# Side-chain swaps in a minibinder for a peptidase C39-like protein

The target is a peptidase C39-like domain-containing protein.

Target sequence: MFAKATILISALLSATLAYPLFKQCDSAWGNNQLGTSSVTICKAGCLMSSMSMIINDCHKTIDGKASNPGTLNAWLRGHGGYVSGDLFVWGSVAPFGLSFVGFSSNDADIKNHFNQGHAVILNVNKGGHYVLMTGHSSSGYNAEVVKAGIYKRPAGCSSVLATVQSEAFLE

Starting binder: QFDLSAFGMTEEEIDEFIEFLEKNPDKYDEEVKKFLDELKKREGRQFAQQAYMNLEELRSFLRALREAQ

Predicted starting complex, target first:
Amino acid sequence: MFAKATILISALLSATLAYPLFKQCDSAWGNNQLGTSSVTICKAGCLMSSMSMIINDCHKTIDGKASNPGTLNAWLRGHGGYVSGDLFVWGSVAPFGLSFVGFSSNDADIKNHFNQGHAVILNVNKGGHYVLMTGHSSSGYNAEVVKAGIYKRPAGCSSVLATVQSEAFLE
Amino acid sequence: QFDLSAFGMTEEEIDEFIEFLEKNPDKYDEEVKKFLDELKKREGRQFAQQAYMNLEELRSFLRALREAQ
């Protein structure tokens, strides 16, 4: 009596997008007024700074300059990119080819959007912070996520979805 | 679908606000700005940005309801 060996291939799939990273408090822009408010990009610009990285990765210029927190902030100020002085308008970046899909608080839905190559901005730390989603495993995230804002990216962005497979193994 | 209770509104206040916005879509931007201005003063910028996420979800929902009519 010969039992066939059952091979269970269990792979932990990790998916990543490698964005350019700008320091929110970089001396080049960190002391700039965020929108029209009394706070600076350094103090409160994490959401806008995350957006500037996505735009830069997609090679979209802002008034003929590379996208960064300084150039995006200045552009948003003149193009309806803020409400109440410094609250980022999620749809304002459509001119850069970023199509706002909407929000999700469902872990599987967020991962599915990321796996389609969409740009995902995560709201974390009980709502106190915003970060770019740069990766996940099939089982979870690196941070406690409250909600995500999701954008379809235009063609030609430098970051492409990379799947990092952990070692496949036999039972 | 929309959780505004975390921002200091009672269930009645939420229902009244949603009903008003549903019946007055042309006033949505004005009312959202008023709400966010007040919330930012009271609770700070972080809460106001988070509330704005929830209000933009509400806008999408109300638009979909109107188009289904």

Every structure and outcome here is a computed prediction, unconfirmed by experiment.

## Lysine 40 to aspartate, tyrosine 52 to phenylalanine

In the binder's second helix, Lys40 forms a salt bridge with target Asp86 and a hydrogen bond to the Ser84 backbone. Its Tyr52, in the third helix, rests on target Val83, Phe88 and Val89. Predicted affinity falls sharply with these swaps, and the starting design remains the incumbent. No reliable pose emerges. An aspartate facing Asp86 could be repelled, though either swap may be responsible.

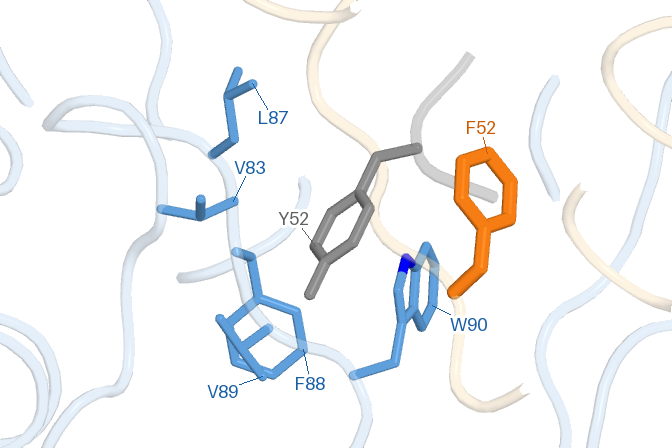
Tyrosine 52 to phenylalanine, overlaid on the earlier pose near target Val83, Phe88 and Val89, with the old side chain gray, the new one orange and target residues blue. Here and below, any dashes link polar atoms that lie close in one sampled model; the text counts only contacts that most of the models share.

## Glutamine 46 to asparagine, glutamine 49 to phenylalanine

In the binder's third helix, Gln46 touches target Gly128, while Gln49 lies against target Leu87 and Tyr130 and hydrogen-bonds to the Phe88 backbone. The variant is far less likely to bind, by the model, and cannot be placed with confidence. A phenyl ring cannot make that hydrogen bond and may crowd the site, but this step does not separate the swaps.

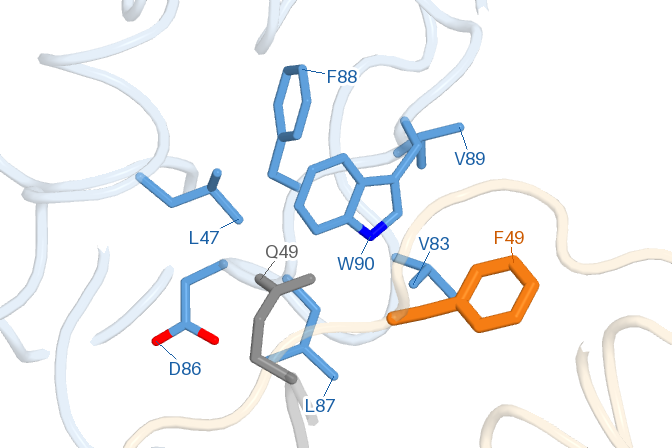
Glutamine 49 to phenylalanine, overlaid on the earlier pose near target Leu47, Leu87 and Phe88.

## Tyrosine 52 to valine, phenylalanine 61 to tyrosine

The binder's Tyr52 covers target Val83, Phe88 and Val89, whereas its Phe61 has no lasting target contact. Predicted affinity rises, and this pair becomes the incumbent. Val52 meets target Leu87, Tyr61 stays off the interface, and binder Glu56 now reaches target Val89 and the Trp90 backbone. The smaller side chain may let the helix settle differently, although neither swap is tried alone.

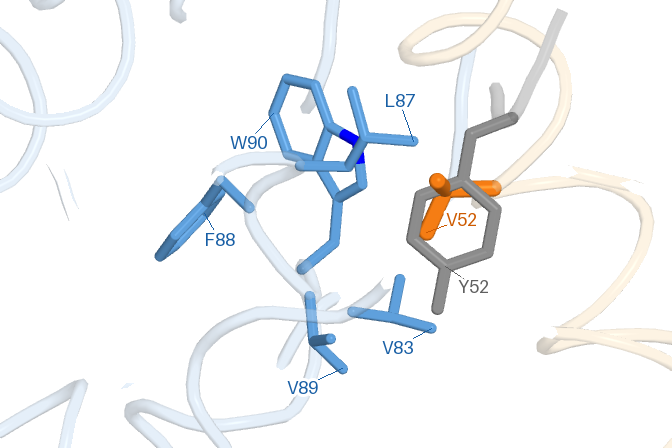
Tyrosine 52 to valine beside target Val83, Leu87, Phe88 and Val89.

## Glutamine 49 to isoleucine, methionine 53 to tyrosine

Binder Gln49 now nestles among target Leu47, Leu87, Phe88 and Tyr130, keeping its hydrogen bond, and binder Met53 touches target Trp90 and Phe103. Predicted affinity is essentially unchanged, so the incumbent stays. Ile49 loses the Phe88 bond, but its backbone bonds to Trp90, and Tyr53 adds target Phe100. Gains and losses plausibly cancel.

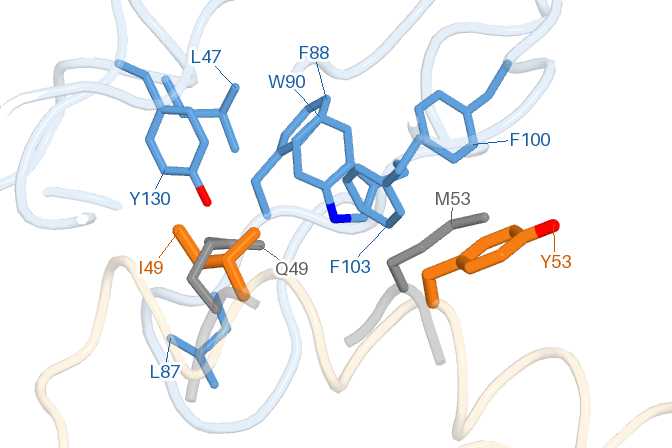
Glutamine 49 to isoleucine and methionine 53 to tyrosine among target Leu87, Trp90, Phe100 and Phe103.

## Glutamine 49 to leucine, glutamate 56 to arginine

Binder Gln49 bonds to the target's Phe88 backbone. Binder Glu56 lies on target Val89 and Trp90 and bonds to the backbone of Trp90 and Gly91. By the model, the variant is much less likely to bind, and no dependable pose remains. Arginine cannot accept hydrogen bonds as glutamate does, which may matter, but leucine could also fit poorly.

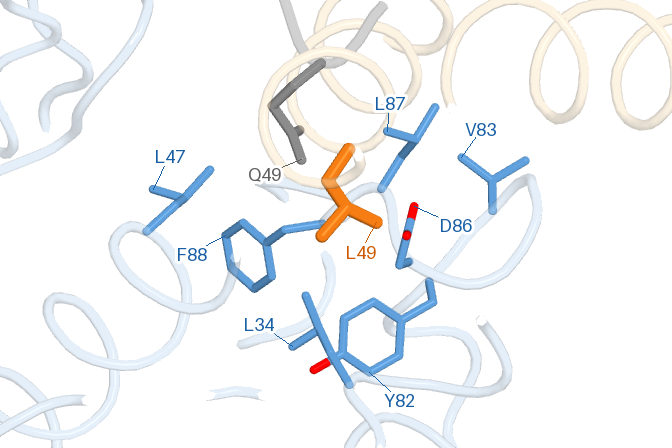
Glutamine 49 to leucine, overlaid on the earlier pose near target Leu47, Leu87 and Phe88.

## Arginine 45 to glutamate

Arg45, in the binder's third helix, pairs with target Asp86 and hydrogen-bonds to the Ala44 backbone. This single swap brings a steep fall in predicted affinity and leaves no credible pose. Glutamate probably turns an attraction to Asp86 into repulsion, and it cannot donate the hydrogen bond.

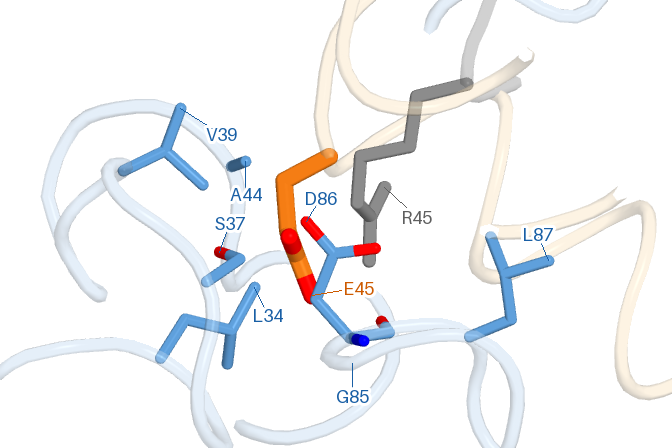
Arginine 45 to glutamate, overlaid on the earlier pose near target Ala44 and Asp86.

## Leucine 36 to phenylalanine

From the second helix, binder Leu36 leans on target Val83 and Leu87. Predicted affinity falls. Phe36 keeps both partners, but binder Lys40 loses a hydrogen bond to target Ser84, and binder Glu56 loses its bonds to the target backbone. The larger ring may nudge the binder out of alignment.

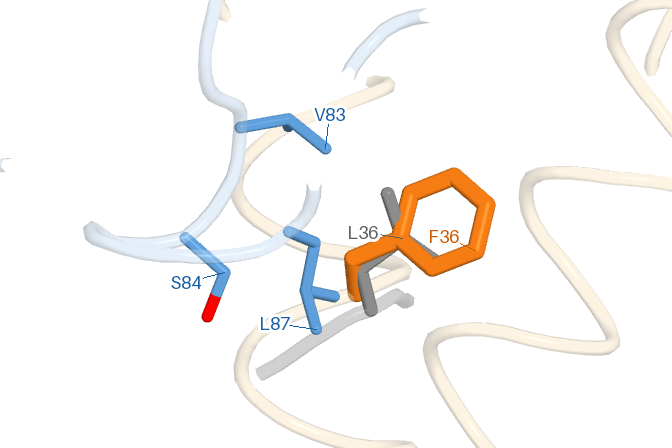
Leucine 36 to phenylalanine against target Val83, Ser84 and Leu87.

## Glutamate 56 to aspartate

The binder's Glu56 reaches the target loop from Val89 to Gly91. With aspartate, the design is far less likely to bind, by the model. Asp56 holds no stable contact, and binder Ala48 leaves target Leu87. One carbon shorter, the side chain apparently keeps its charge without reaching its partners.

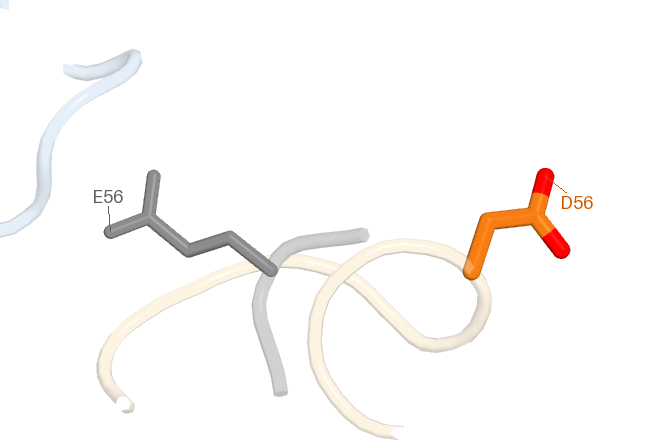
Glutamate 56 to aspartate, with the old binder overlaid on the new pose and no target residue close enough to draw.

## Glutamine 46 to methionine, glutamate 56 to aspartate

Binder Gln46 touches target Gly128, and binder Glu56 bonds to the target's Trp90 and Gly91 backbone. Predicted affinity falls, though less than with Asp56 alone. Asp56 only grazes its loop, while Met46 adds target Tyr130. That nonpolar contact may offset part of the loss.

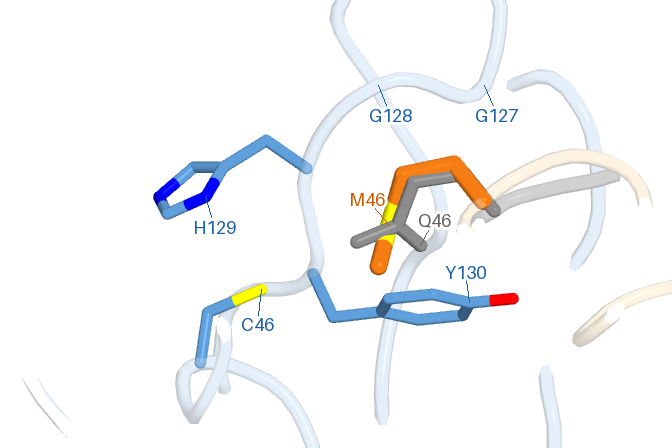
Glutamine 46 to methionine near target Gly127, Gly128 and Tyr130.

## Glutamate 56 to isoleucine

Binder Glu56 offers both packing and hydrogen bonds to the target loop around Trp90. This step lowers predicted affinity greatly. Ile56 retains only target Val89, so it seems to give up the polar bonds without finding a replacement.

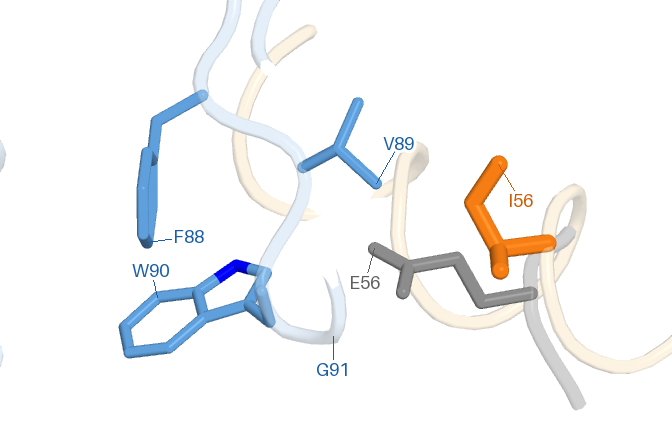
Glutamate 56 to isoleucine beside target Val89, Trp90 and Gly91.

## Glutamate 56 to threonine

The incumbent still has Glu56 against target Val89, Trp90 and Gly91. The threonine variant is more likely to bind, by the model, and takes over. Thr56 meets target Phe103 instead. Binder Met53 gains target Asn123, and binder Glu57 gains Phe103 and a salt bridge to target Lys147. The loop bonds thus appear replaceable when a small side chain lets the helix engage these strand residues.

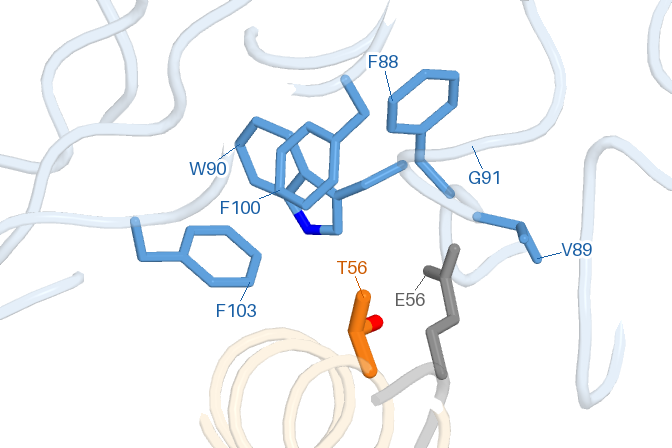
Glutamate 56 to threonine near target Trp90, Phe100 and Phe103.

## Valine 52 to leucine, threonine 56 to glutamate

Binder Val52 sits on target Leu87, and binder Thr56 on target Phe103. Down goes the predicted affinity, and the incumbent holds. Leu52 adds target Val89 and Glu56 recovers its loop bonds, but binder Met53 loses target Asn123 and Tyr130. The longer side chains may favor the loop at the expense of the strands.

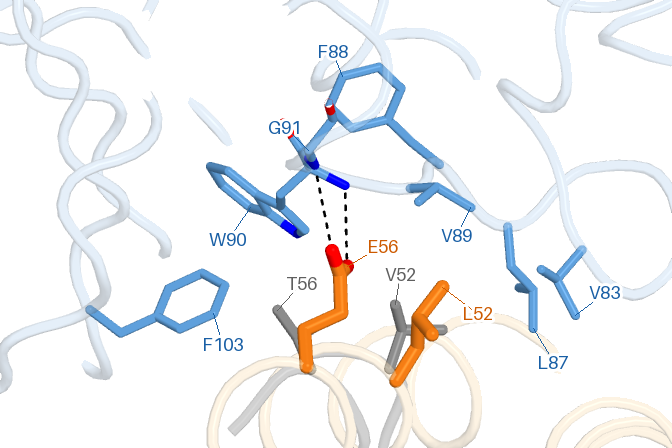
Valine 52 to leucine and threonine 56 to glutamate near target Leu87, Val89, Trp90 and Phe103.

## Lysine 40 to leucine, glutamate 57 to glycine

Binder Lys40 and Glu57 form salt bridges with target Asp86 and Lys147, respectively. The model makes this variant much less likely to bind and finds no convincing pose. Both charge pairs are removed, and glycine may loosen the helix, so the cause cannot be narrowed to one swap.

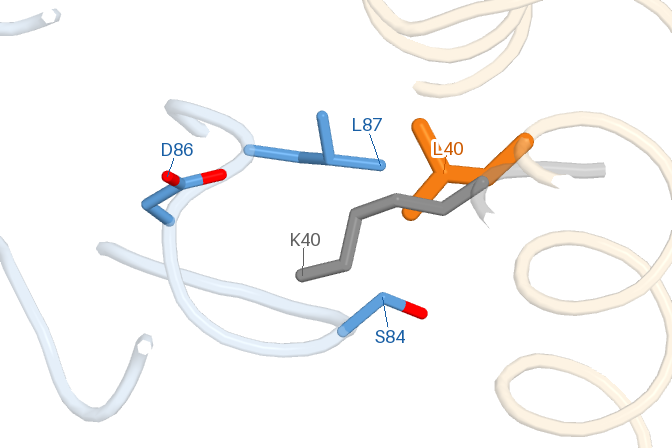
Lysine 40 to leucine near target Ser84, Asp86 and Leu87.

## Leucine 36 to phenylalanine, aspartate 37 to glutamate

Binder Leu36 touches target Val83 and Leu87, and its neighbor Asp37 hydrogen-bonds to target Ser84. Predicted affinity drops a long way. The pose shifts: Phe36 loses Leu87, Glu37 touches Ser84 without bonding, and binder Thr56 and Glu57 leave target Phe103. Added bulk on the second helix probably displaces the third as well.

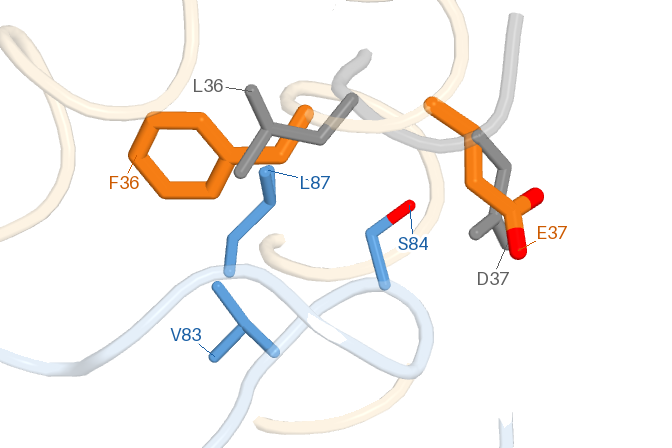
Leucine 36 to phenylalanine and aspartate 37 to glutamate beside target Val83, Ser84 and Leu87.

## Methionine 53 to leucine

Binder Met53 extends among target Trp90, Phe103, Asn123, Tyr130 and Lys147. Leucine leaves the design far less likely to bind, by the model. Leu53 touches only target Phe100 and Phe103, and binder Ala48 loses target Leu87. The site seems to need reach, which methionine and the earlier tyrosine have and leucine lacks.

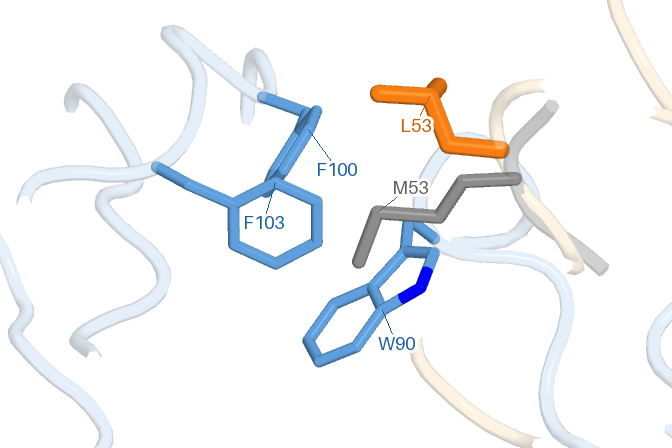
Methionine 53 to leucine near target Trp90, Phe100 and Phe103, with the old binder overlaid on the new pose.

## Aspartate 37 to serine

The binder's Asp37 hydrogen-bonds to target Ser84. A large fall in predicted affinity follows this swap. Ser37 scarcely reaches Ser84, and binder Arg45 loses its salt bridge and hydrogen bond to target Asp86. Aspartate may steady the binder along this whole loop.

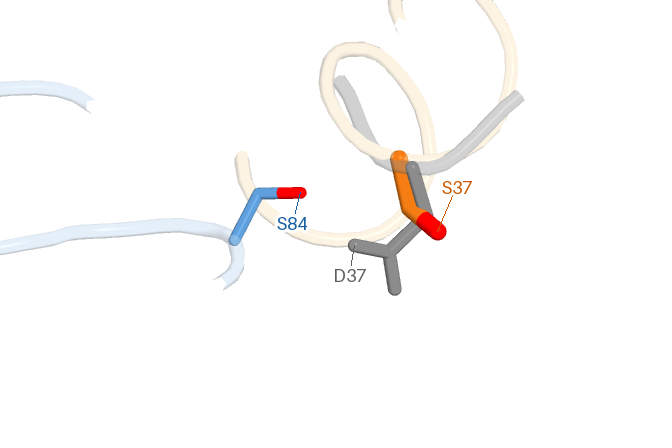
Aspartate 37 to serine opposite target Ser84.

## Leucine 36 to proline, glutamine 49 to arginine

Binder Leu36 and Gln49 both touch target Leu87, and Gln49 bonds to the target's Phe88 backbone. Predicted affinity plunges, with no trustworthy pose. Proline may disrupt the second helix, and arginine would put a charge among largely nonpolar residues. Either could suffice.

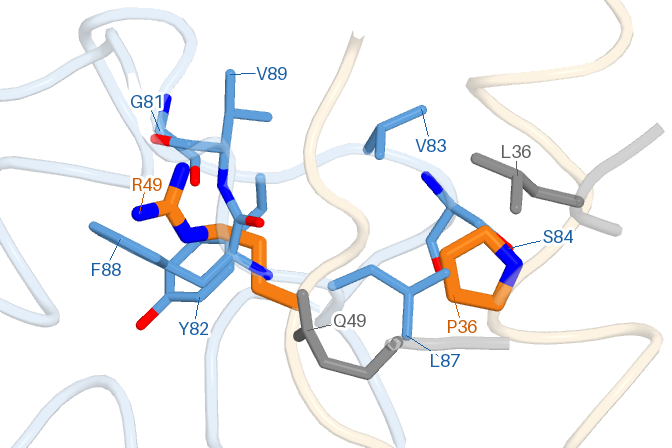
Leucine 36 to proline and glutamine 49 to arginine, overlaid on the earlier pose near target Val83, Leu87 and Phe88.

## Phenylalanine 35 to leucine, glutamine 46 to serine

Binder Phe35 makes no persistent target contact, while binder Gln46 lies against target Gly127 and Gly128. The pair is more likely to bind, by the model, and becomes the incumbent. Leu35 stays off the interface, Ser46 merely brushes the glycines, and binder Glu57 loses its salt bridge to target Lys147. These contacts do not explain the gain.

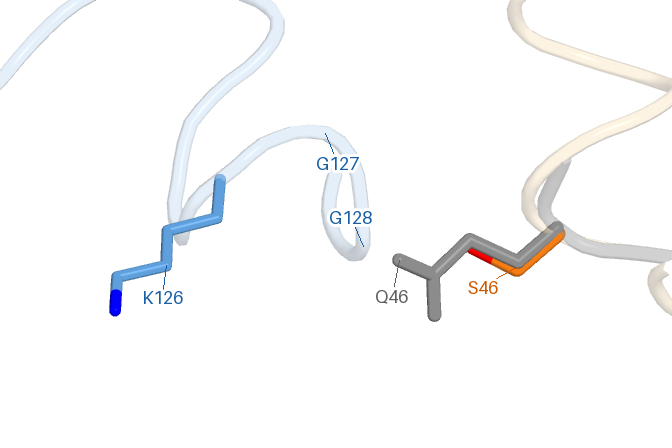
Glutamine 46 to serine beside target Lys126, Gly127 and Gly128.

## What the target wants from a binder

The best design carries Leu35, Ser46, Val52, Thr56 and Tyr61. Its predicted affinity is far above the start's, and its interface is modelled with confidence.

Final binder: QFDLSAFGMTEEEIDEFIEFLEKNPDKYDEEVKKLLDELKKREGRSFAQQAVMNLTELRSYLRALREAQ

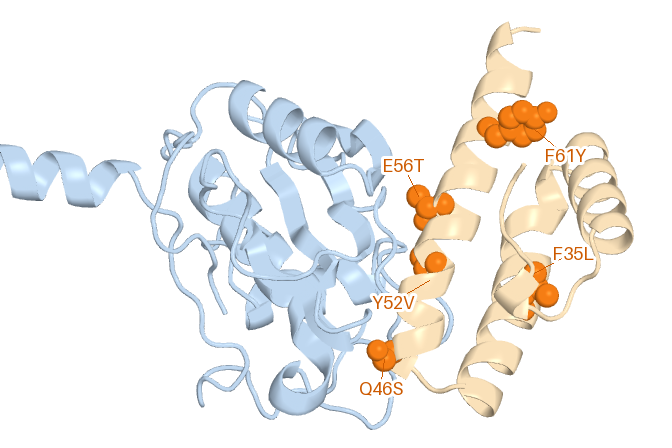
The final complex, with the target pale blue, the binder pale orange and side chains that differ from the start as orange spheres.

Along the target loop from Val83 to Phe88, the predictions favor positive binder residues at 40 and 45 facing Asp86, most clearly Arg45, and an aspartate at 37 bonding to Ser84. Binder Leu36, Ala48 and Val52 surround target Leu87 with modest nonpolar side chains. Binder Gln49 combines packing with a bond to the Phe88 backbone, and only isoleucine, accompanied by Tyr53, matches it in prediction.

On the aromatic patch around target Trp90 and Phe103, the predictions favor a long, flexible methionine at binder position 53, with a small threonine at 56 and Glu57 alongside. They disfavor a negative charge at 45, phenylalanine at 36, serine at 37, leucine at 53, and aspartate or isoleucine at 56. The binder's Leu35, Ser46 and Tyr61 arrive in paired swaps and make little or no target contact, so their individual value remains unknown.